# A nanobody against the thioredoxin-like protein YtpP

The nanobody covered a mostly helical face of YtpP, a thioredoxin-like protein from Candidatus Izimaplasma, where aromatic and aliphatic side chains lay among acidic ones. Every structure and outcome here was computed, so statements about binding are predictions rather than measurements.

Target sequence: MNLKKLKNLKEFYDVVETEEKVVIYFSTTFCPDCVILNPYLRVLEKDFRDYNFYGCNRDRFIDLAKHLEIYGVPSFLVFEKGEETGRLVNKLRKSYIEVKTFIDSTITK

Starting nanobody: QVQLVESGGGLVQAGGSLRLSCAVSGRGFSVFSVGWFRQAPGKEREFVAGIILVDGRTYVADSAKGRFTISRDNAKNSVYLQMDSLKPEDTALYYCAASVLFAGRLGPDEGKYKYWGQGTQVTVSS

Predicted structure:
Amino acid sequence: MNLKKLKNLKEFYDVVETEEKVVIYFSTTFCPDCVILNPYLRVLEKDFRDYNFYGCNRDRFIDLAKHLEIYGVPSFLVFEKGEETGRLVNKLRKSYIEVKTFIDSTITK
Amino acid sequence: QVQLVESGGGLVQAGGSLRLSCAVSGRGFSVFSVGWFRQAPGKEREFVAGIILVDGRTYVADSAKGRFTISRDNAKNSVYLQMDSLKPEDTALYYCAASVLFAGRLGPDEGKYKYWGQGTQVTVSS
């Protein structure tokens, strides 16, 4: 089961602004490193049940991604109450443990 | 790459009106929130009004409510601040600023604005 995918800029804005805990996963359609990570996205959702996970296709959101400085995929942004609390952004392949450790590090108690 | 250029400032008598413009160059006009800030001599910079370009929502500071209106023209990649019923207290350097918007809390927090113009002077005489 794939993540819920953001359809347009307004939805991106509405999700980030109105939801308390959000993870945005940036990918592209043809991304081998994303394919390797995809099976673990459901596990990450289960690990972080308080967070709503959304997929965002960087190529379909090119202007947004440019100004957010999402210069590589797979990449992750974390938001709480509309505020970015962390980012894991680069061109490198990422393991499940690396992503889980990153998200754990952003959690405010 | 992204540049903001303010225009429309000047000298005006109290009770008068001015329209400030903020031209946003570069790609992705629609992804921004744009805010107007002002700084009077010897004072801290303060938020005046803002607009979220994805859906057109606006925010106006209490000191400007009823007198200032923020709007946009997507075809010209521009944001406008219409200032009516101007008072000497409105005298300031007015800046436009842009952010890639994420939260309804963007208005007053100038630290969340990534791009800034150089400012346009508004002087209101008595």
């Amino acid at each position: 089961m794939n993540l819920k995918k953001l359809k347009n800029l307004k939805e991106f804005y509405d999700v980030v602004e109105t939801e308390e805990k959000v993870v945005i996963y940036f990918s592209t359609t043809f991304c081998p490193d994303c394919v390797i990570l995809n099976p673990y996205l459901r596990v990450l959702e289960k690990d972080f049940r308080d967070y709503n996970f959304y997929g965002c296709n960087r190529d379909r959101f090119i202007d947004l991604a440019k100004h957010l400085e999402i210069y590589g995929v797979p990449s992750f942004l974390v938001f709480e109450k509309g505020e970015e609390t962390g980012r894991l952004v680069n061109k490198l392949r990422k393991s499940y443990i690396e992503v889980k450790t990153f998200i754990d590090s952003t959690i405010t108690k | 790459q992204v540049q903001l250029v303010e225009s429309g400032g000047g000298l005006v008598q109290a009770g008068g009106s001015l329209r400030l413009s903020c031209a946003v160059s570069g790609r992705g006009f629609s992804v921004f929130s744009v805010g107007w800030f002002r700084q009077a001599p010897g004072k801290e910079r303060e938020f005046v009004a803002g607009i979220i370009l994805v859906d057109g929502r606006t925010y106006v500071a209490d000191s400007a409510k009823g007198r200032f209106t923020i709007s946009r023209d997507n075809a010209k990649n521009s944001v406008y601040l219409q200032m009516d019923s101007l008072k000497p207290e409105d005298t300031a350097l007015y800046y436009c600023a842009a952010s890639v918007l994420f939260a309804g809390r963007l208005g007053p927090d100038e630290g969340k604005y990534k791009y800034w113009g150089q400012g346009t002077q508004v002087t209101v005489s008595s």

Numbering runs sequentially along each chain, without an antibody scheme. Each step mutated the nanobody and compared it with the reference, the best design up to that point.

## Step 1: serine in place of Asp55, glycine in place of Ser99

With these mutations, predicted affinity rose, and both were carried forward. Asp55 in CDR2 had sat near the target's Asp14, so neutral serine may have relieved a repulsion. Neither new residue made a steady contact, and their effects could not be separated. In CDR3, Ala103 gained a backbone hydrogen bond to the target's Glu17, and Arg105 took over from Lys112 in pairing with the target's Glu83.

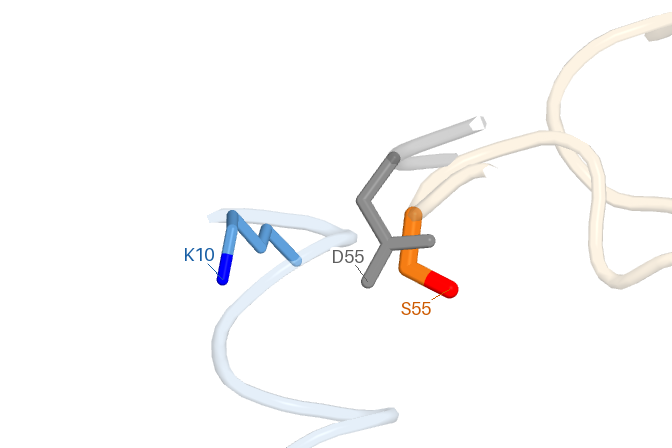
Serine in place of Asp55 near the target's Lys10, with the old side chain gray, the new one orange and target residues blue. These views use one predicted model apiece and draw its polar contacts as dashes; the text follows the consensus of the predictions, so the two can differ.

## Step 2: asparagine in place of Arg105, isoleucine in place of Lys112

This pair appeared to leave computed affinity far lower, with no reliable pose. Arg105 had formed a salt bridge with the target's Glu83 and a hydrogen bond to the backbone of its Lys81, while Lys112 only grazed Glu83. Removing positive charge beside that acid was a plausible cause.

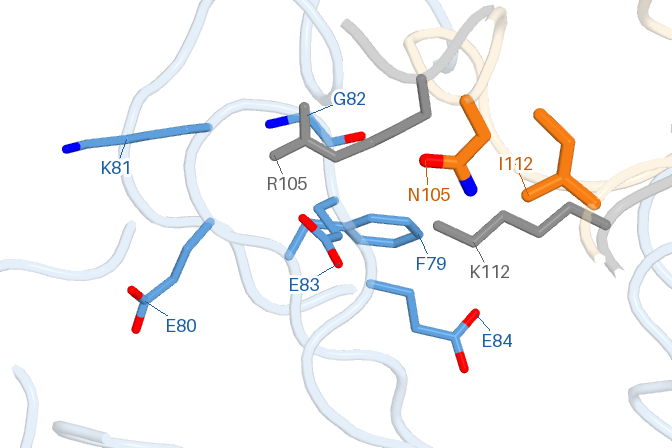
Asparagine at 105 and isoleucine at 112, laid onto the earlier pose beside target residues Phe79 to Glu84.

## Step 3: valine in place of Ser33, leucine in place of Val100

Modelled binding deteriorated. Val33 packed on the target's Tyr13, which serine had only brushed. Leu100 gained a backbone hydrogen bond to Tyr13 and kept the target's His67 and Leu68, but lost its Leu64. Nearby, the binder's Phe102 left the target's Phe12 and Phe79, and Ala103 lost its hydrogen bond, suggesting that added bulk displaced CDR3.

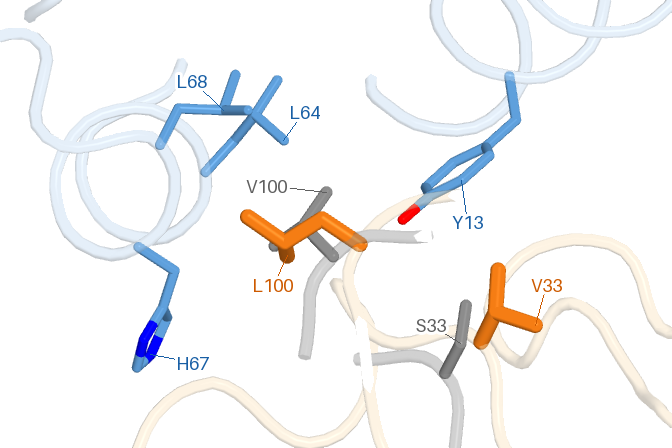
Leucine at 100 and valine at 33, with the target's Tyr13, Leu64, His67 and Leu68.

## Step 4: leucine in place of Phe32, arginine in place of Ala103

So mutated, the nanobody was expected to bind far worse, and could not be placed with confidence. Phe32 in CDR1 had rested on the target's His67, and Ala103 had bonded through its backbone to Glu17. Losing the flat ring or crowding in a long arginine could each have been responsible.

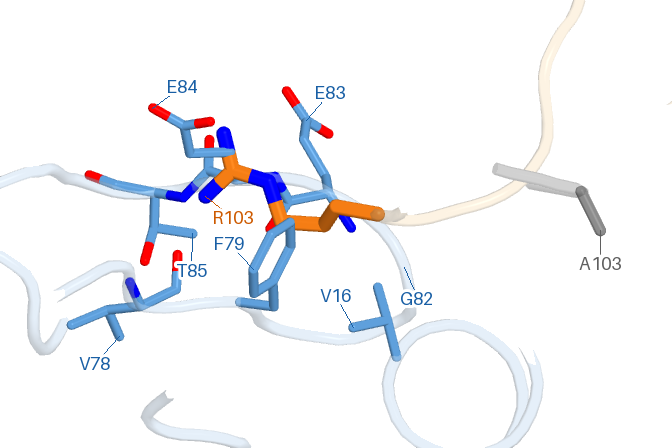
Arginine in place of Ala103, laid onto the earlier pose near the target's Val16, Phe79 and Glu83.

## Step 5: tyrosine in place of Phe32

Owing to this single mutation, the modelled complex weakened greatly and had no dependable pose. Tyrosine retained the kind of ring that had packed on the target's His67 and added only a hydroxyl, which perhaps lacked room or a hydrogen-bonding partner.

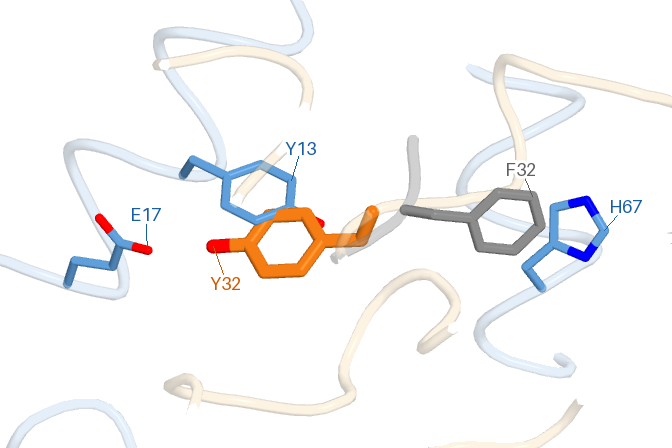
Tyrosine in place of Phe32, laid onto the earlier pose with the target's Tyr13, Glu17 and His67.

## Step 6: arginine in place of both Val31 and Tyr115

In the presence of these arginines, predicted binding was greatly diminished and the pose uncertain. Val31 had nestled among the target's Leu9, Asp63, Leu64 and His67, while Tyr115 packed on and hydrogen-bonded to His67. Long, charged side chains probably suited this largely nonpolar patch poorly, though neither was tested alone.

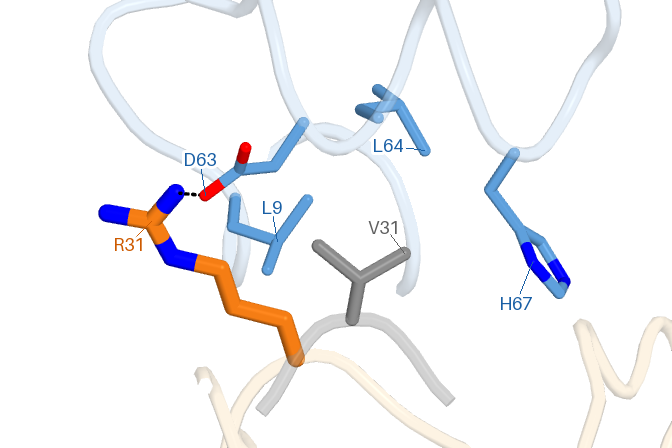
Arginine in place of Val31, with the target's Leu9, Asp63, Leu64 and His67.

## Step 7: aspartate in place of Ser30

When aspartate entered CDR1, predicted affinity rose, and the variant became the reference. Both old and new residues merely skimmed the target's Leu9, and the binder's Arg27 lost a backbone hydrogen bond to His67. The contacts did not explain the gain.

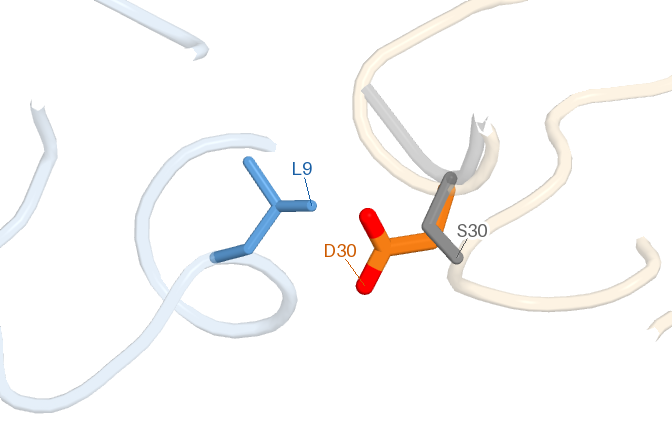
Aspartate in place of Ser30, beside the target's Leu9.

## Step 8: proline in place of Val100, threonine in place of Leu101

These mutations seemed to leave computed affinity far lower, and no trustworthy pose emerged. Val100 had packed against the target's Leu64 and Leu68, whereas Leu101 hardly reached its Tyr13. Proline restricts the backbone and may have bent CDR3 away from those leucines, although threonine could also have contributed.

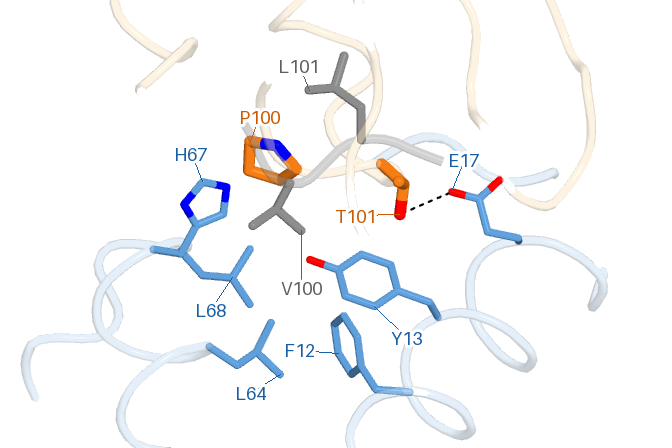
Proline at 100 and threonine at 101, with target residues including Tyr13, Leu64 and Leu68.

## Step 9: alanine in place of Leu53, serine in place of Ala103

Predicted binding deteriorated sharply. Leu53 in CDR2 had made no steady target contact, while alanine packed on the target's Tyr13. Ser103 lost the backbone hydrogen bond and packing that alanine had made with Glu17, and Val100 shifted from the target's Leu64 to His67. Either mutation might have unsettled the loops.

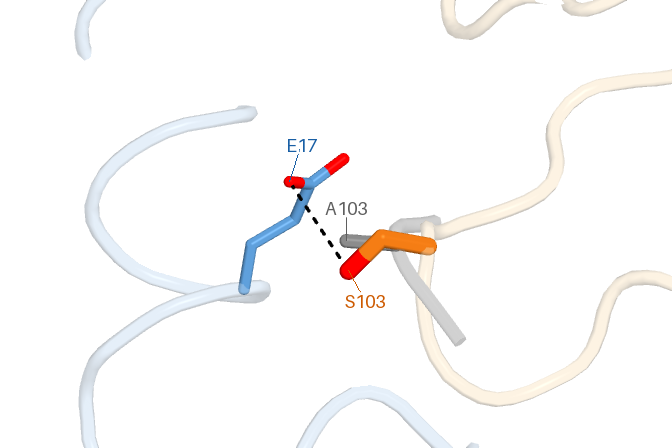
Serine in place of Ala103, beside the target's Glu17.

## Step 10: arginine in place of Pro108, phenylalanine in place of Tyr113

With this pair, the nanobody was expected to bind worse. Neither CDR3 position touched the target steadily, before or after, so the contacts offered no explanation.

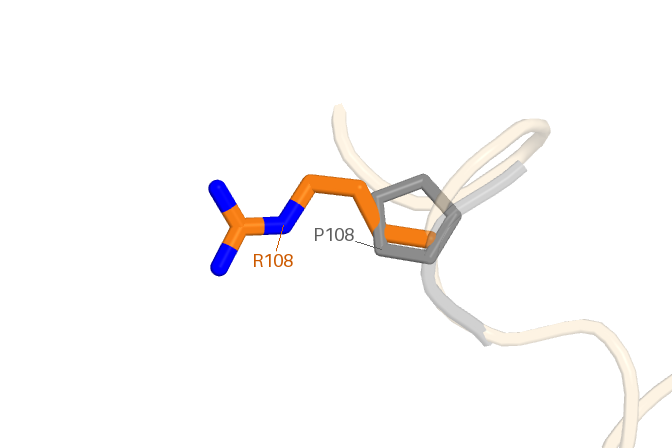
Arginine in place of Pro108, with no target residue close enough to draw.

## Step 11: threonine in place of Ile52, serine in place of Ala103

These mutations weakened the modelled complex. Thr52 still packed on the target's Tyr13, and Ser103 kept the backbone hydrogen bond to Glu17, trading packing there for a further hydrogen bond. Threonine offers an aromatic ring less nonpolar surface than isoleucine does, which may have outweighed the added bond.

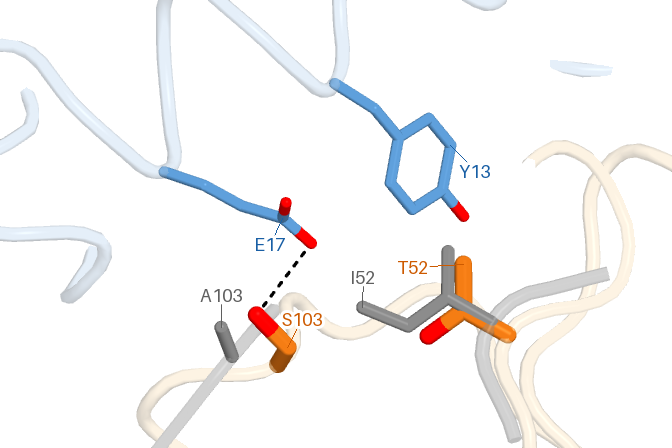
Serine at 103 and threonine at 52, with the target's Tyr13 and Glu17.

## Step 12: alanine in place of Leu53

With alanine alone, computed binding appeared diminished. It again packed on the target's Tyr13, but the binder's Asp30 now lay near the like-charged Asp63 of the target. Leucine may have supported the arrangement of the loops without itself contacting the target.

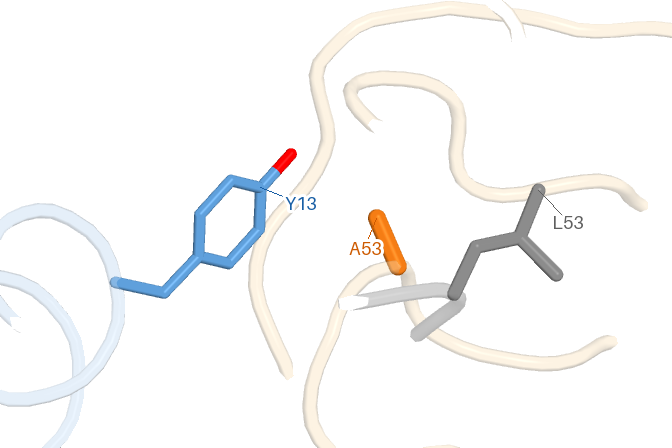
Alanine in place of Leu53, beside the target's Tyr13.

## Step 13: serine in place of Leu106, arginine in place of Pro108

When these entered CDR3, predicted affinity rose, and both joined the reference. Leu106 had made no steady contact, whereas Ser106 formed a backbone hydrogen bond to the target's Glu83. Val100 also gained packing on His67, while Ala103 lost packing on Glu17. Arg108 stayed clear of the target. A smaller residue at 106 may have let the loop approach Glu83, but serine was never tested alone.

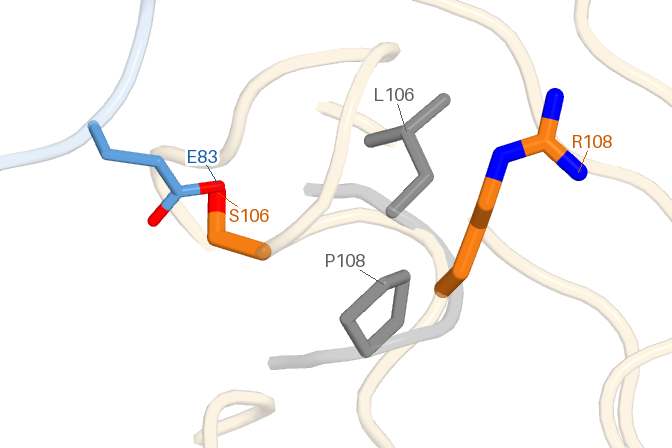
Serine at 106 and arginine at 108 near the target's Glu83, with the old binder laid onto the new pose.

## Step 14: alanine in place of Leu53

On the new reference, alanine seemed to leave computed affinity far lower. It touched the target's Tyr13 as before, but Ile52 lost that ring, Val100 lost the target's Leu64, and Asp30 again approached Asp63. This fitted a supporting role for leucine.

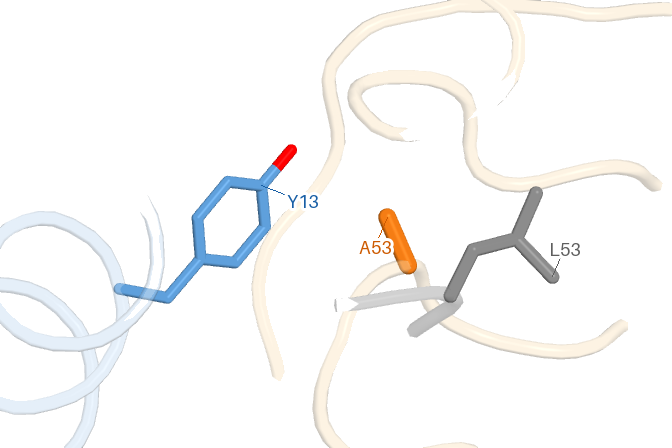
Alanine in place of Leu53, with the target's Tyr13.

## Step 15: asparagine in place of Asp109

Modelled binding deteriorated. Neither residue contacted the target steadily. Elsewhere in CDR3, Lys112 regained its salt bridge with the target's Glu83, but Arg105 stopped packing there and Val100 left Leu64. Any effect of removing the charge was presumably indirect.

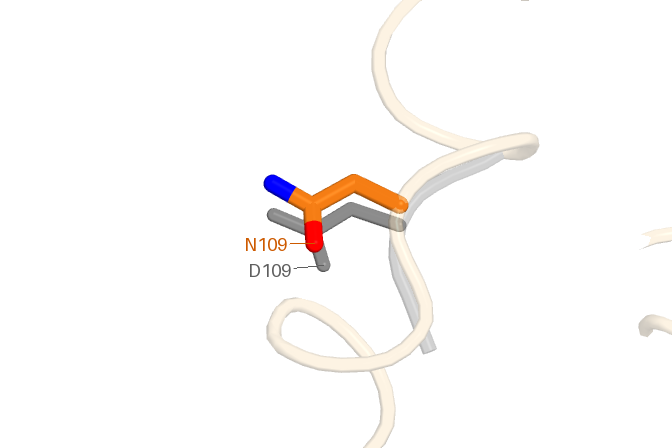
Asparagine in place of Asp109, with no target residue near enough to show.

## Step 16: histidine in place of Arg105, asparagine in place of Ser106

Carrying these, the nanobody was expected to bind far worse. Arg105 and Ser106 had both made backbone hydrogen bonds to the target's Glu83. His105 only skirted Gly82 and Glu83, and Asn106 made no steady contact. As in step 2, a shorter, largely uncharged residue at 105 may have loosened the hold on this acidic strand.

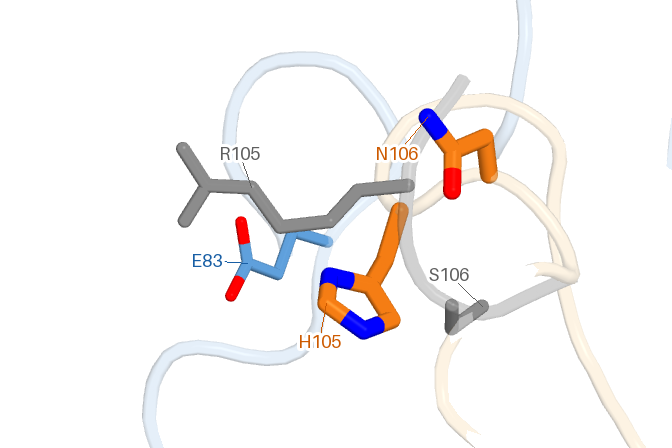
Histidine at 105 and asparagine at 106, near the target's Glu83.

## Step 17: serine in place of Ala103

With serine alone, the modelled complex stayed about as strong, and the reference was kept. Ser103 gave up the backbone hydrogen bond to the target's Glu17, instead packing on Gly82 and hydrogen-bonding to Glu83, while the binder's Ser55 picked up Glu17. This tolerance suggested that the partner mutations mattered in steps 9 and 11, although the reference had since changed.

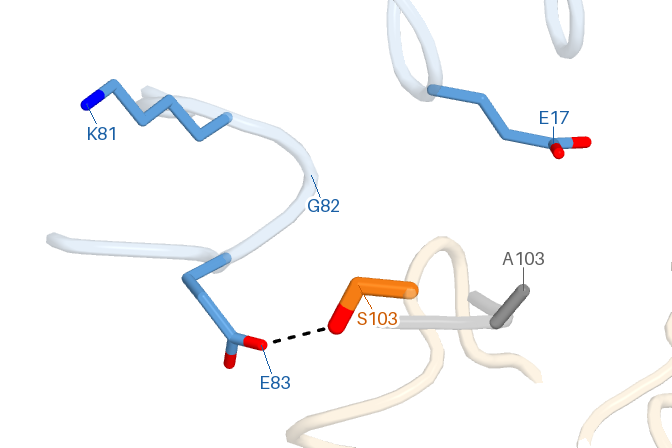
Serine in place of Ala103, with the target's Glu17, Lys81, Gly82 and Glu83.

## Step 18: proline in place of Val31

In the presence of proline, predicted binding was greatly diminished and the pose shifted. Val31 had packed on the target's Asp63 and Leu64 and made a backbone hydrogen bond to Tyr13. Proline kept none of these, and Arg27 lost its salt bridge with Asp63. The rigid ring probably reshaped CDR1.

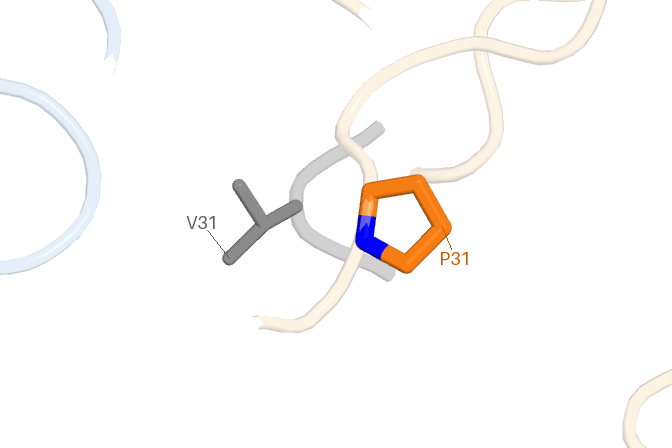
Proline in place of Val31, with the old binder laid onto the new pose and no target residue within drawing range.

## Step 19: serine in place of Ala103, asparagine in place of Asp109

When these were combined, predicted affinity roughly held, and neither was adopted. Ser103 again moved from the target's Glu17 to Gly82 and Glu83, Asn109 made no steady contact, and Tyr115 lost its hydrogen bond to His67. Serine may have offset the cost of asparagine seen in step 15.

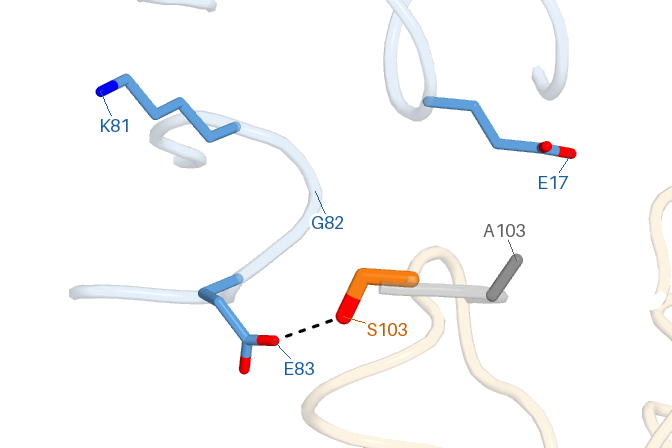
Serine in place of Ala103, among the target's Glu17, Lys81, Gly82 and Glu83.

## The resulting design

The best design came from step 13 and carried Asp30, Ser55, Gly99, Ser106 and Arg108. It was predicted to bind far better than the start, with a confidently modelled interface.

Final nanobody: QVQLVESGGGLVQAGGSLRLSCAVSGRGFDVFSVGWFRQAPGKEREFVAGIILVSGRTYVADSAKGRFTISRDNAKNSVYLQMDSLKPEDTALYYCAAGVLFAGRSGRDEGKYKYWGQGTQVTVSS

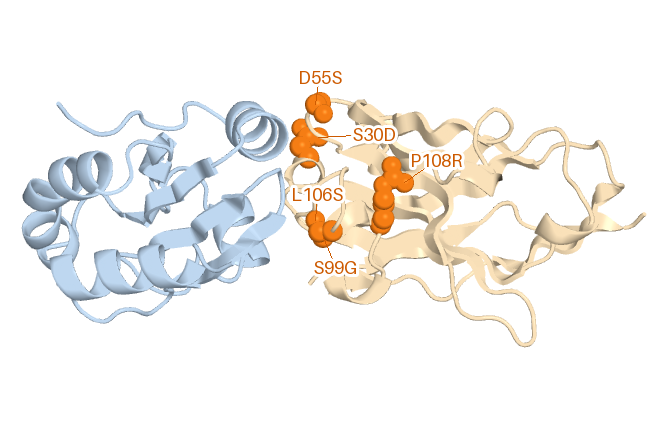
The whole final complex, with the target pale blue, the binder pale orange and side chains differing from the start as orange spheres.

## What this target wanted from a binder

The predictions favored a nonpolar center. The binder's Val31 and Val100 fitted against the target's Leu64, Phe32 and Tyr115 against His67, and Ile52 and Val54 against Tyr13. Phe102, never mutated, spanned the target's Phe12, Tyr13, Val16 and Phe79.

Around that center, the favored design set positive charges against target acids: Arg27 with Asp63, Arg57 with Glu17 and Lys114 with Glu69. Arg105 and Ser106 held Glu83 through backbone hydrogen bonds, and a small residue, alanine or serine, suited position 103.

The predictions argued against proline at 31, tyrosine at 32 and trimming Leu53. Evidence from paired mutations also discouraged replacing Val100 or Arg105, or keeping an acid at 55 near the target's Asp14. Added contacts alone did not ensure better predicted binding when they came with the loss of existing packing.